# Designing a minibinder against N-alpha-acetyltransferase 60

The target is N-alpha-acetyltransferase 60 from Agaricales.

Target sequence: MAPKDSIAIRPFISADMPQLQELHSALIPVPYPSSFFLNQLIQSNHLCLVAHDTSLVQGPVAFVTASLRKQGDMDQHIQLLTLGVLPSHQSKGLARRLVLQVVAALNPSGGQISVHTHVCTTNTPGQHFYESLGMRLRMQDHHPVIARNVYSYSTRSRPHVQALPNHEQDLFRSRDAYFMEGRIQGY

Starting binder sequence: MSEEEKKEKEEEELEELKKDFREKFGEEPFRKFFEDDDIYSLQDEILEKVEEYIDENLDKFLRLFRNR

Co-folded model of the target and the binder:
């Protein structure tokens, strides 16, 4: 069944750059360098999807960025890099649509694929969102695996930040992140 | 100018940009940025200069990659 709302989702194109950078800044307090966005245009294993509300005369209201990582023919996963939805468009299933569509586009065979993400340890709504997709915390010796200093402001930082609706003060108070993973079928 | 001539000019301009990048930073940063999706593995000092170069040439990068 086709979506019955005014939301249109399509790949990011270079003309979107200023509006996407602005939206990214508004939703994620960690700065991302221009090279991050440019990689979505250069690297064939990357995909950024943007969502627009066609009932509005404005820029994009949401985004997802992901990359397909392969290690041999049988060992592959999709890494979710960024995900964000403006507060005005939250709680309507848009983040789920974006993730499922980017997974489908990066895995055209259509089967289930392992999906990985980092989520800030203090971002409880983001953690619950990923759990709703069937993902769970990566565990070692009965403890969640934690990646430290993921949200550094240095140019060497890897941009593994997900921004979901902030119903609390600050989803990014910690520089540490959990690893979350699960098998997902895109559509 | 025809669409074919525009495309040929843009391809030449892209090769000039890649050549300039390679001359400034060397083969390893070039490969990591354009081919291997591994730019963030560069040493901090080199990465900072590459990011500055990208920012200084951003409009050109966006124009030359606009149809991806």
């Amino acid at each position: 069944m086709a979506p019955k709302d005014s939301i249109a989702i399509r790949p990011f194109i270079s003309a979107d750059m200023p509006q996407l950078q602005e939206l990214h800044s508004a939703l994620i307090p960690v700065p991302y360098p221009s090279s991050f966005f440019l990689n979505q245009l250069i690297q064939s294993n990357h995909l950024c999807l943007v969502a627009h509300d066609t009932s509005l005369v404005q820029g994009p209201v949401a985004f997802v960025t992901a990359s397909l990582r392969k290690q041999g023919d049988m060992d592959q996963h999709i890494q979710l890099l960024t995900l964000g939805v403006l507060p005005s468009h939250q709680s309507k299933g848009l983040a789920r649509r974006l993730v499922l569509q980017v997974v489908a586009a990066l895995n055209p065979s259509g089967g289930q694929i392992s999906v990985h993400t980092h989520v800030c340890t203090t971002n409880t709504p983001g953690q619950h969102f990923y759990e709703s997709l069937g993902m769970r915390l990566r565990m070692q010796d009965h403890h969640p695996v934690i990646a430290r200093n993921v949200y550094s402001y240095s140019t060497r930082s890897r941009p593994h930040v997900q921004a979901l609706p902030n119903h609390e003060q600050d989803l990014f108070r910690s520089r540490d992140a959990y690893f979350m993973e699960g098998r997902i079928q895109g559509y | 100018m025809s669409e074919e001539e525009k495309k040929e000019k843009e391809e030449e301009e892209l090769e000039e940009l890649k050549k300039d990048f390679r001359e400034k930073f060397g083969e390893e940063p070039f490969r990591k940025f354009f081919e291997d999706d591994d730019i963030y593995s560069l040493q901090d000092e080199i990465l900072e200069k590459v990011e500055e170069y990208i920012d200084e040439n951003l409009d050109k990068f966006l124009r030359l990659f606009r149809n991806r």

All structures and outcomes here are computed predictions, untested by experiment.

1. The first mutant puts D37E and Y40F into a loop of the starting binder, its parent, and ranks worse. Binder D37 lies against target Q43 and H46 and hydrogen-bonds to H46, whereas the longer glutamate makes only a backbone hydrogen bond to Q43. Binder Y40 hydrogen-bonds to target S35 and the F36 backbone, while phenylalanine, lacking the hydroxyl, only packs against target P33, F36 and Y153. The extra packing apparently cannot replace the lost polar contacts.

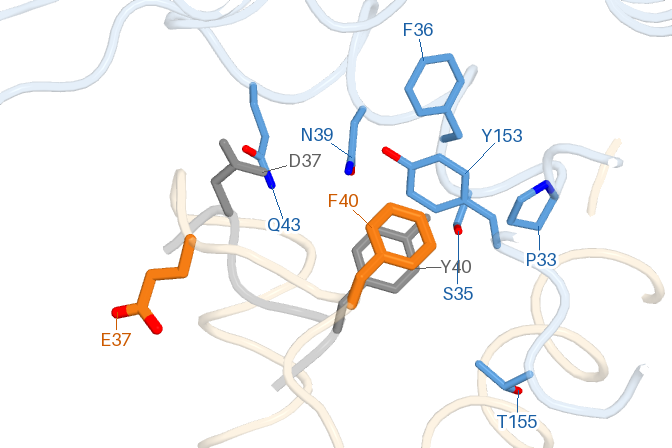
Y40F and D37E near target P33, S35, F36 and Q43, with old side chains gray, new ones orange and target residues blue. Only one of the repeated predictions is pictured each time, with dashes for its possible hydrogen bonds; the discussion ignores those that don't recur across predictions.

2. D37K, paired with E51R in the binder's third helix, is predicted to destabilize the complex greatly. In the parent, E51 rests on target P33 and hydrogen-bonds to target S35. Both changes replace an acidic hydrogen-bond acceptor with a long, positive donor, which may suit neither site, but the mutant cannot be placed reliably enough to tell.

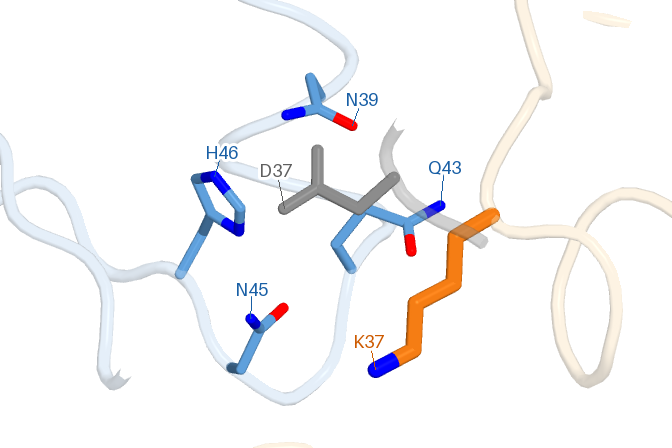
D37K beside target N39, Q43, N45 and H46.

3. With D37A and E51D, the design comes out far behind in the prediction. The shorter binder D51 still reaches target P33 and S35. Binder A37 stays against target Q43 but loses H46, and nearby binder Y40 loses its hold on target P33, S35 and F36. Weaker anchoring of the loop is a plausible cause.

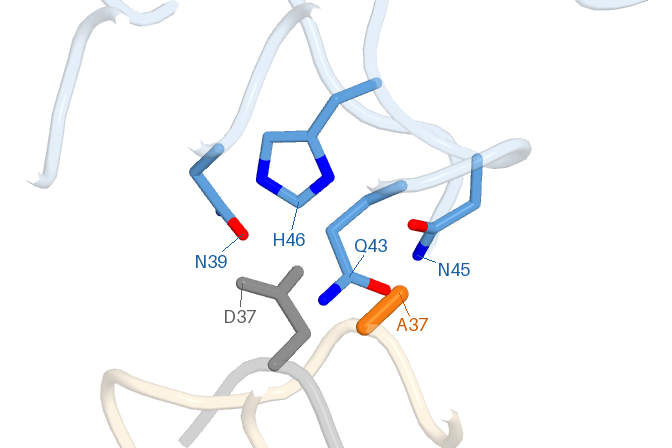
D37A with target N39, Q43, N45 and H46.

4. Combining D37N with F61L, in the third helix, ranks far worse. Asparagine keeps aspartate's shape without its charge, and leucine removes the ring that binder F61 sets against target L38. Either loss could matter, and there is no dependable model of this complex to separate them.

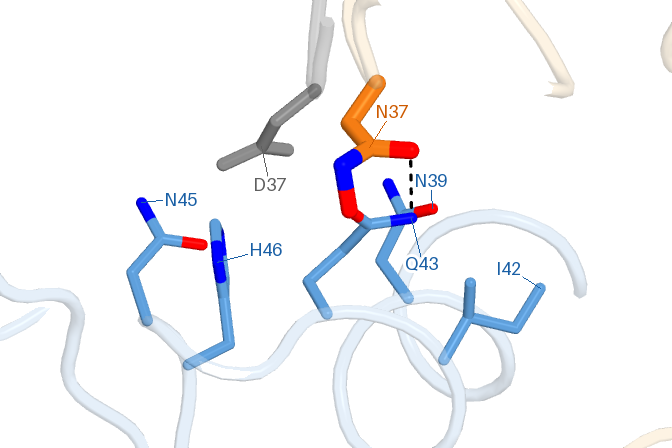
D37N near target I42, Q43, N45 and H46.

5. Y40N and L62N make the modelled interaction much weaker. The parent's L62, on the third helix, nestles against target S14 and M17. Small, polar asparagine probably replaces neither that nonpolar surface nor the reach of binder Y40, although the mutant's placement is uncertain.

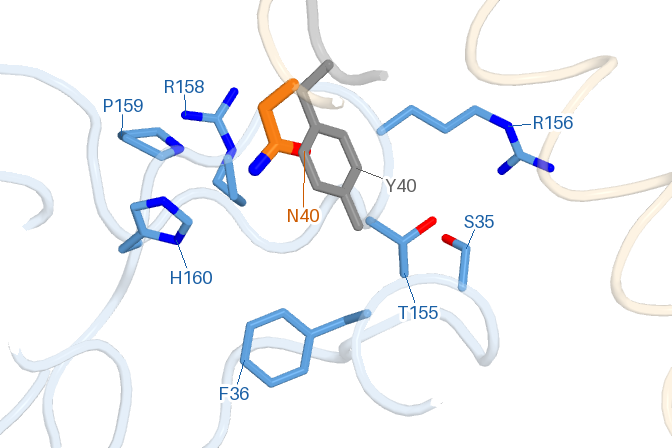
Y40N near target S35, F36 and R156.

6. I39F in the binder's loop and R68K at its C-terminus are predicted to stabilize the complex. Binder I39 only grazes target S35 and N39, while the broader phenylalanine settles against S35. Binder R68 just brushes target L41, whereas lysine lies along target Q40 and L41 and donates hydrogen bonds to the backbone of Q40, Q43 and H46. Elsewhere, binder F34 meets target I42, and binder D37 gains a hydrogen bond to target N45. Either change could supply the benefit, and both carry forward in the new parent.

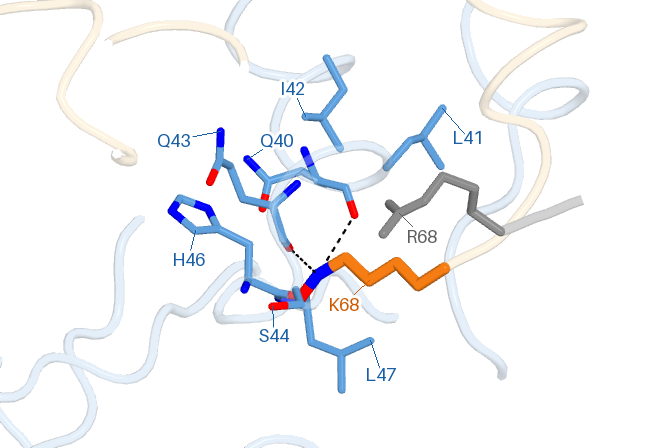
R68K beside target Q40, L41, Q43 and H46.

7. K6I and E10N, in the binder's first helix, leave the ranking about the same. Neither position contacts the target steadily, before or after, which fits the outcome even though binder F34 slips off target I42. The parent is kept.

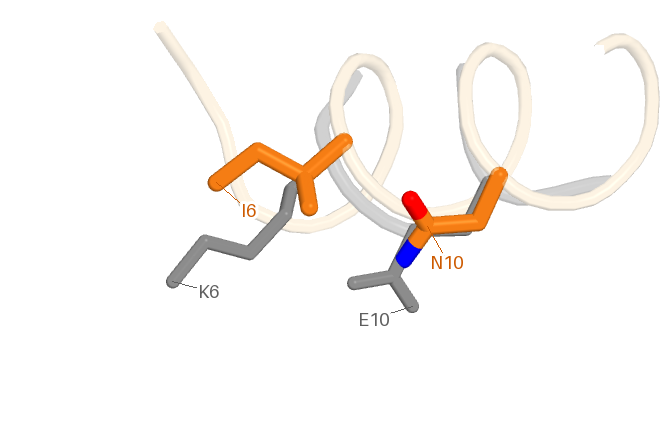
K6I and E10N, with no target residue close enough to draw.

8. F34S in the second helix, together with the reversion K68R, is expected to hurt badly. Serine removes the ring that covers target I42, and arginine replaces the lysine that bonds to the target backbone. Lost hydrophobic packing is one possible reason, but the prediction settles on no trustworthy arrangement.

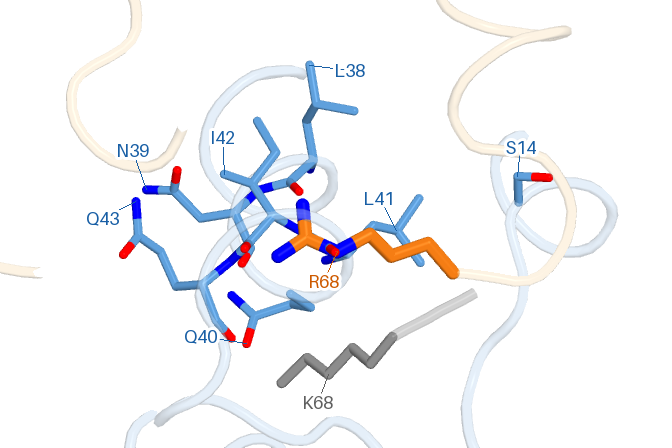
K68R laid onto the parent's pose, near target Q40, L41, I42 and Q43.

9. The first-helix changes K7L and E10N come out behind in the prediction. Neither the old nor the new side chains engage the target steadily, yet binder D37 loses its packing with target Q43 and its hydrogen bonds to N45 and H46. The contacts do not explain this indirect effect.

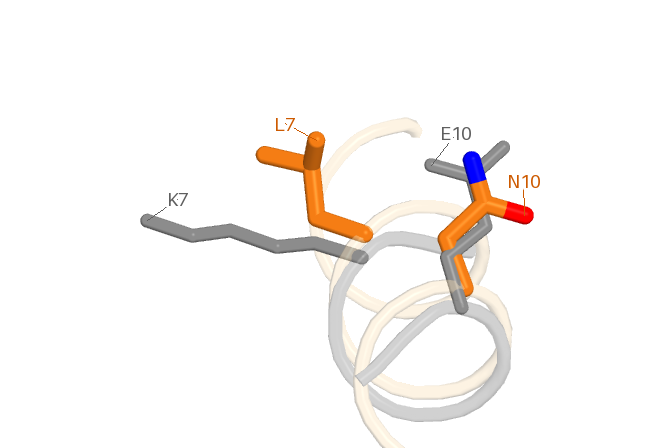
K7L and E10N, with no target residue within drawing distance.

10. L64A in the third helix, combined with K68R, ranks about level with the parent, which stays. Binder position 64 has no lasting target contact either way. Arginine gives up the hydrogen bonds of binder K68, while binder F65 picks up target L41. Those bonds therefore look dispensable, hinting that I39F matters more in mutant 6 and F34S in mutant 8, though L64A clouds the comparison.

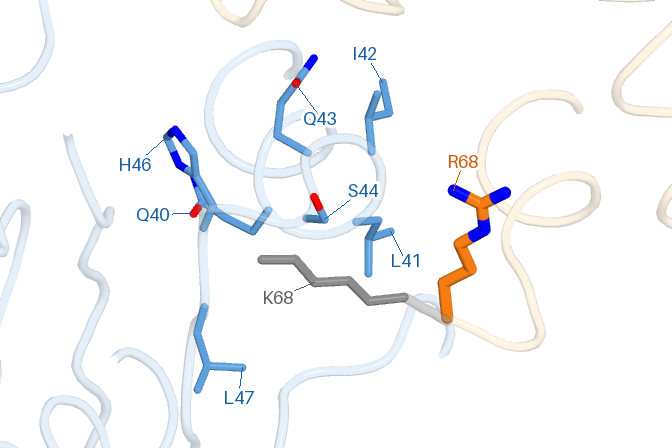
K68R with target Q40, L41, Q43 and H46.

11. F61W, with R66I in the binder's tail, ranks far worse. Tryptophan sits against target L38 just as phenylalanine does, and binder position 66 still only skims target S14. The larger ring may fit poorly, but the contacts themselves offer no explanation.

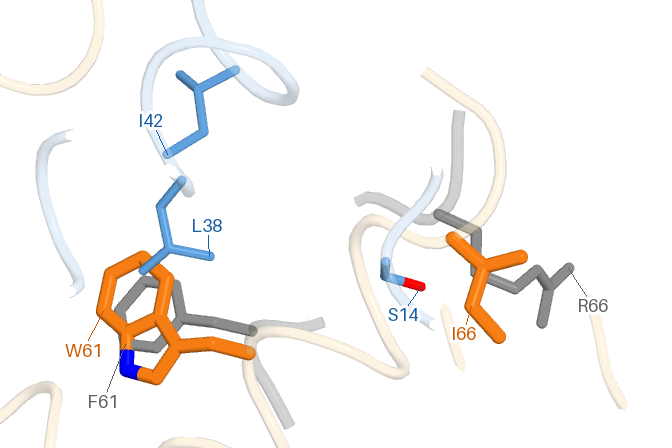
F61W and R66I near target S14, L38 and I42.

12. The loop changes F39V and Y40E are predicted to destabilize the complex severely. The smaller binder V39 hardly reaches target S35. Binder E40 keeps neither tyrosine's packing against target P33 and Y153 nor its hydrogen bonds to S35 and F36. This patch seems to favor aromatic side chains over small or charged ones.

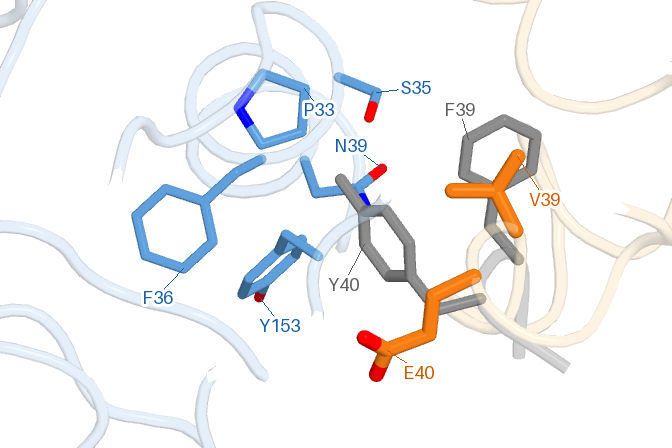
Y40E and F39V beside target P33, S35, F36 and Y153.

13. With Y40D and the third-helix change D44E, the modelled interaction gets much weaker. Binder D40 loses the tyrosine's contacts and merely grazes target R156. Binder position 44 goes from no steady contact to a faint one with target S154 and R156. The binder also shifts, parting its D37 from target H46 and its F34 from target I42, which suggests that Y40 helps position the loop.

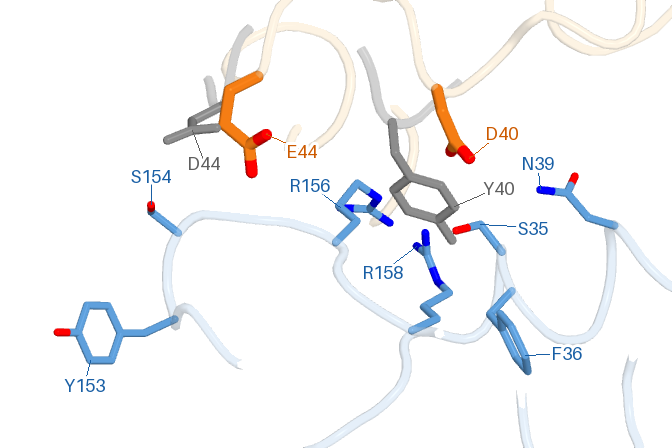
Y40D and D44E near target S35, F36, S154 and R156.

14. I54L and L58F, a turn apart on the third helix, come out ahead in the prediction. Binder L54 keeps isoleucine's contact with target S35 and adds L38. Binder L58 scarcely reaches target M17 and S34, but phenylalanine presses against both and against L38, probably covering this partly hydrophobic surface more fully. As the binder shifts, its D37 forms a salt bridge with target R69 and its F61 reaches target I42, although its Y40 leaves target P33. Both changes enter the parent, their separate contributions unknown.

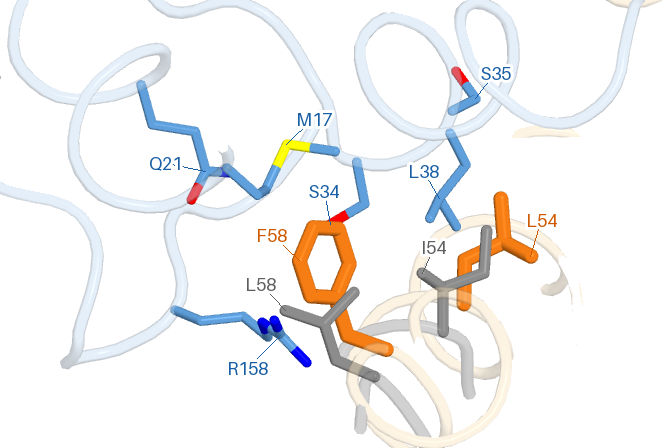
L58F and I54L beside target M17, S34, S35 and L38.

15. F61M and the tail change N67Y are expected to hurt substantially. The flexible binder M61 retains target L38 but loses I42, and binder Y67 abandons asparagine's contact with target I13. Binder D36 moves onto target Q43 and N45, while binder D37 loses its hydrogen bonds to target N45 and H46. The new contacts apparently fail to offset these losses.

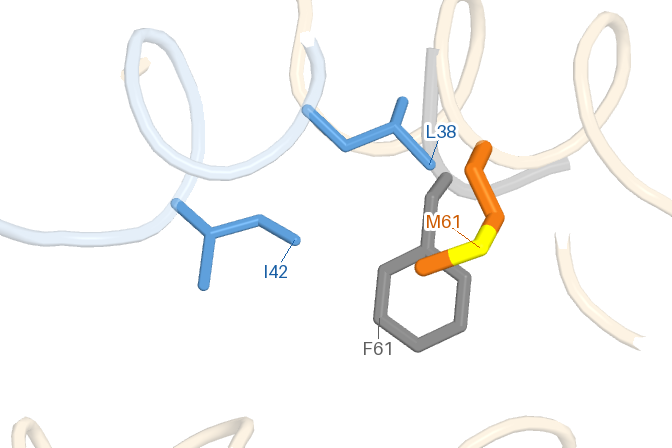
F61M with target L38 and I42.

16. D55H and F65H, both on the third helix, rank far worse. In the parent, D55 hydrogen-bonds to target S34 and F65 leans on target I42. Histidine may be a poorer acceptor than aspartate and too polar to replace phenylalanine, but the mutant's contacts are too uncertain to check.

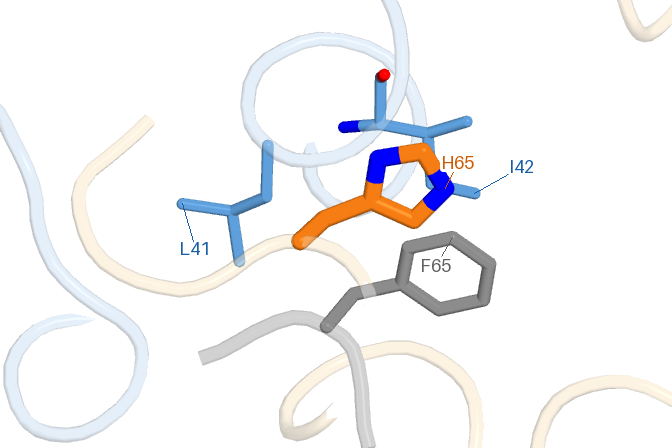
F65H beside target L41 and I42.

17. At the same positions, D55W and F65R come out far behind in the prediction. Again no reliable complex emerges. Bulky tryptophan cannot accept a hydrogen bond from target S34 as aspartate can, and charged arginine seems ill suited to target I42. Because these binder positions change together in both mutants, neither can be blamed alone.

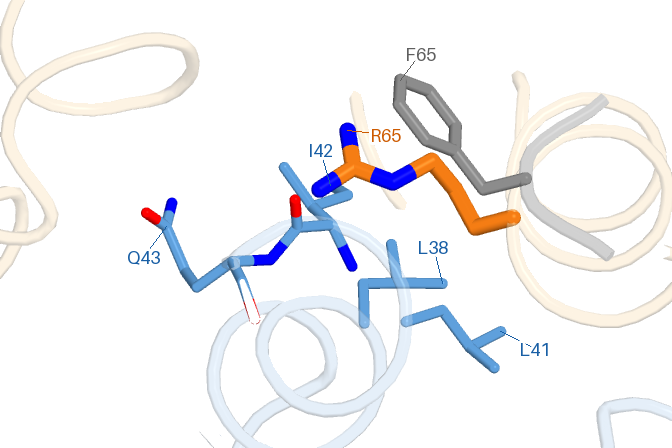
F65R laid onto the parent's pose, near target L38, L41 and I42.

The best design overall is mutant 14, which carries I39F, I54L, L58F and R68K. It ranks far better than the start, and its interface is predicted with confidence.

Final binder sequence: MSEEEKKEKEEEELEELKKDFREKFGEEPFRKFFEDDDFYSLQDEILEKVEEYLDENFDKFLRLFRNK

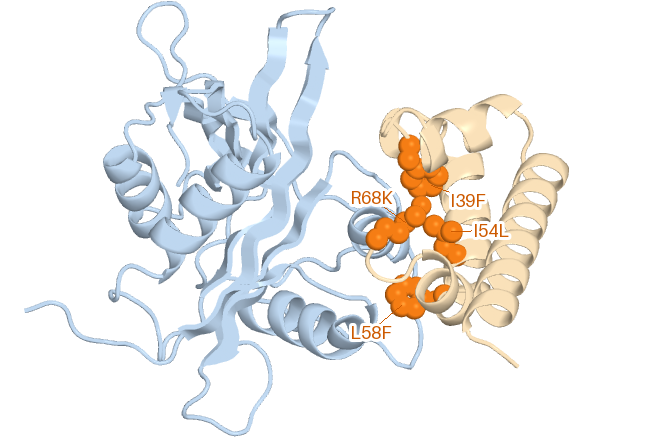
The whole final complex, with the target pale blue, the binder pale orange and side chains that differ from the start as orange spheres.

The predictions favor a binder that covers target M17, L38 and I42 with a hydrophobic face, here F33, L54, F58, F61, L62 and F65. Both improvements include a phenylalanine placed where an aliphatic side chain hardly reaches the target, at binder positions 39 and 58. Shape seems to count as well, since mutants with leucine, methionine or tryptophan at binder position 61 all fall far behind.

Around that face, the predictions favor specific polar partners: binder D37 for target N45, H46 and R69, binder Y40 for target S35 and the F36 backbone, and the acidic binder E51 and D55 for target S35 and S34, respectively. They argue against replacing binder D37 or Y40, or putting polar side chains at binder positions 34, 62 and 65, and they show no gain from the first-helix changes. Every mutant carries a pair of changes, so each preference at a single position remains an inference.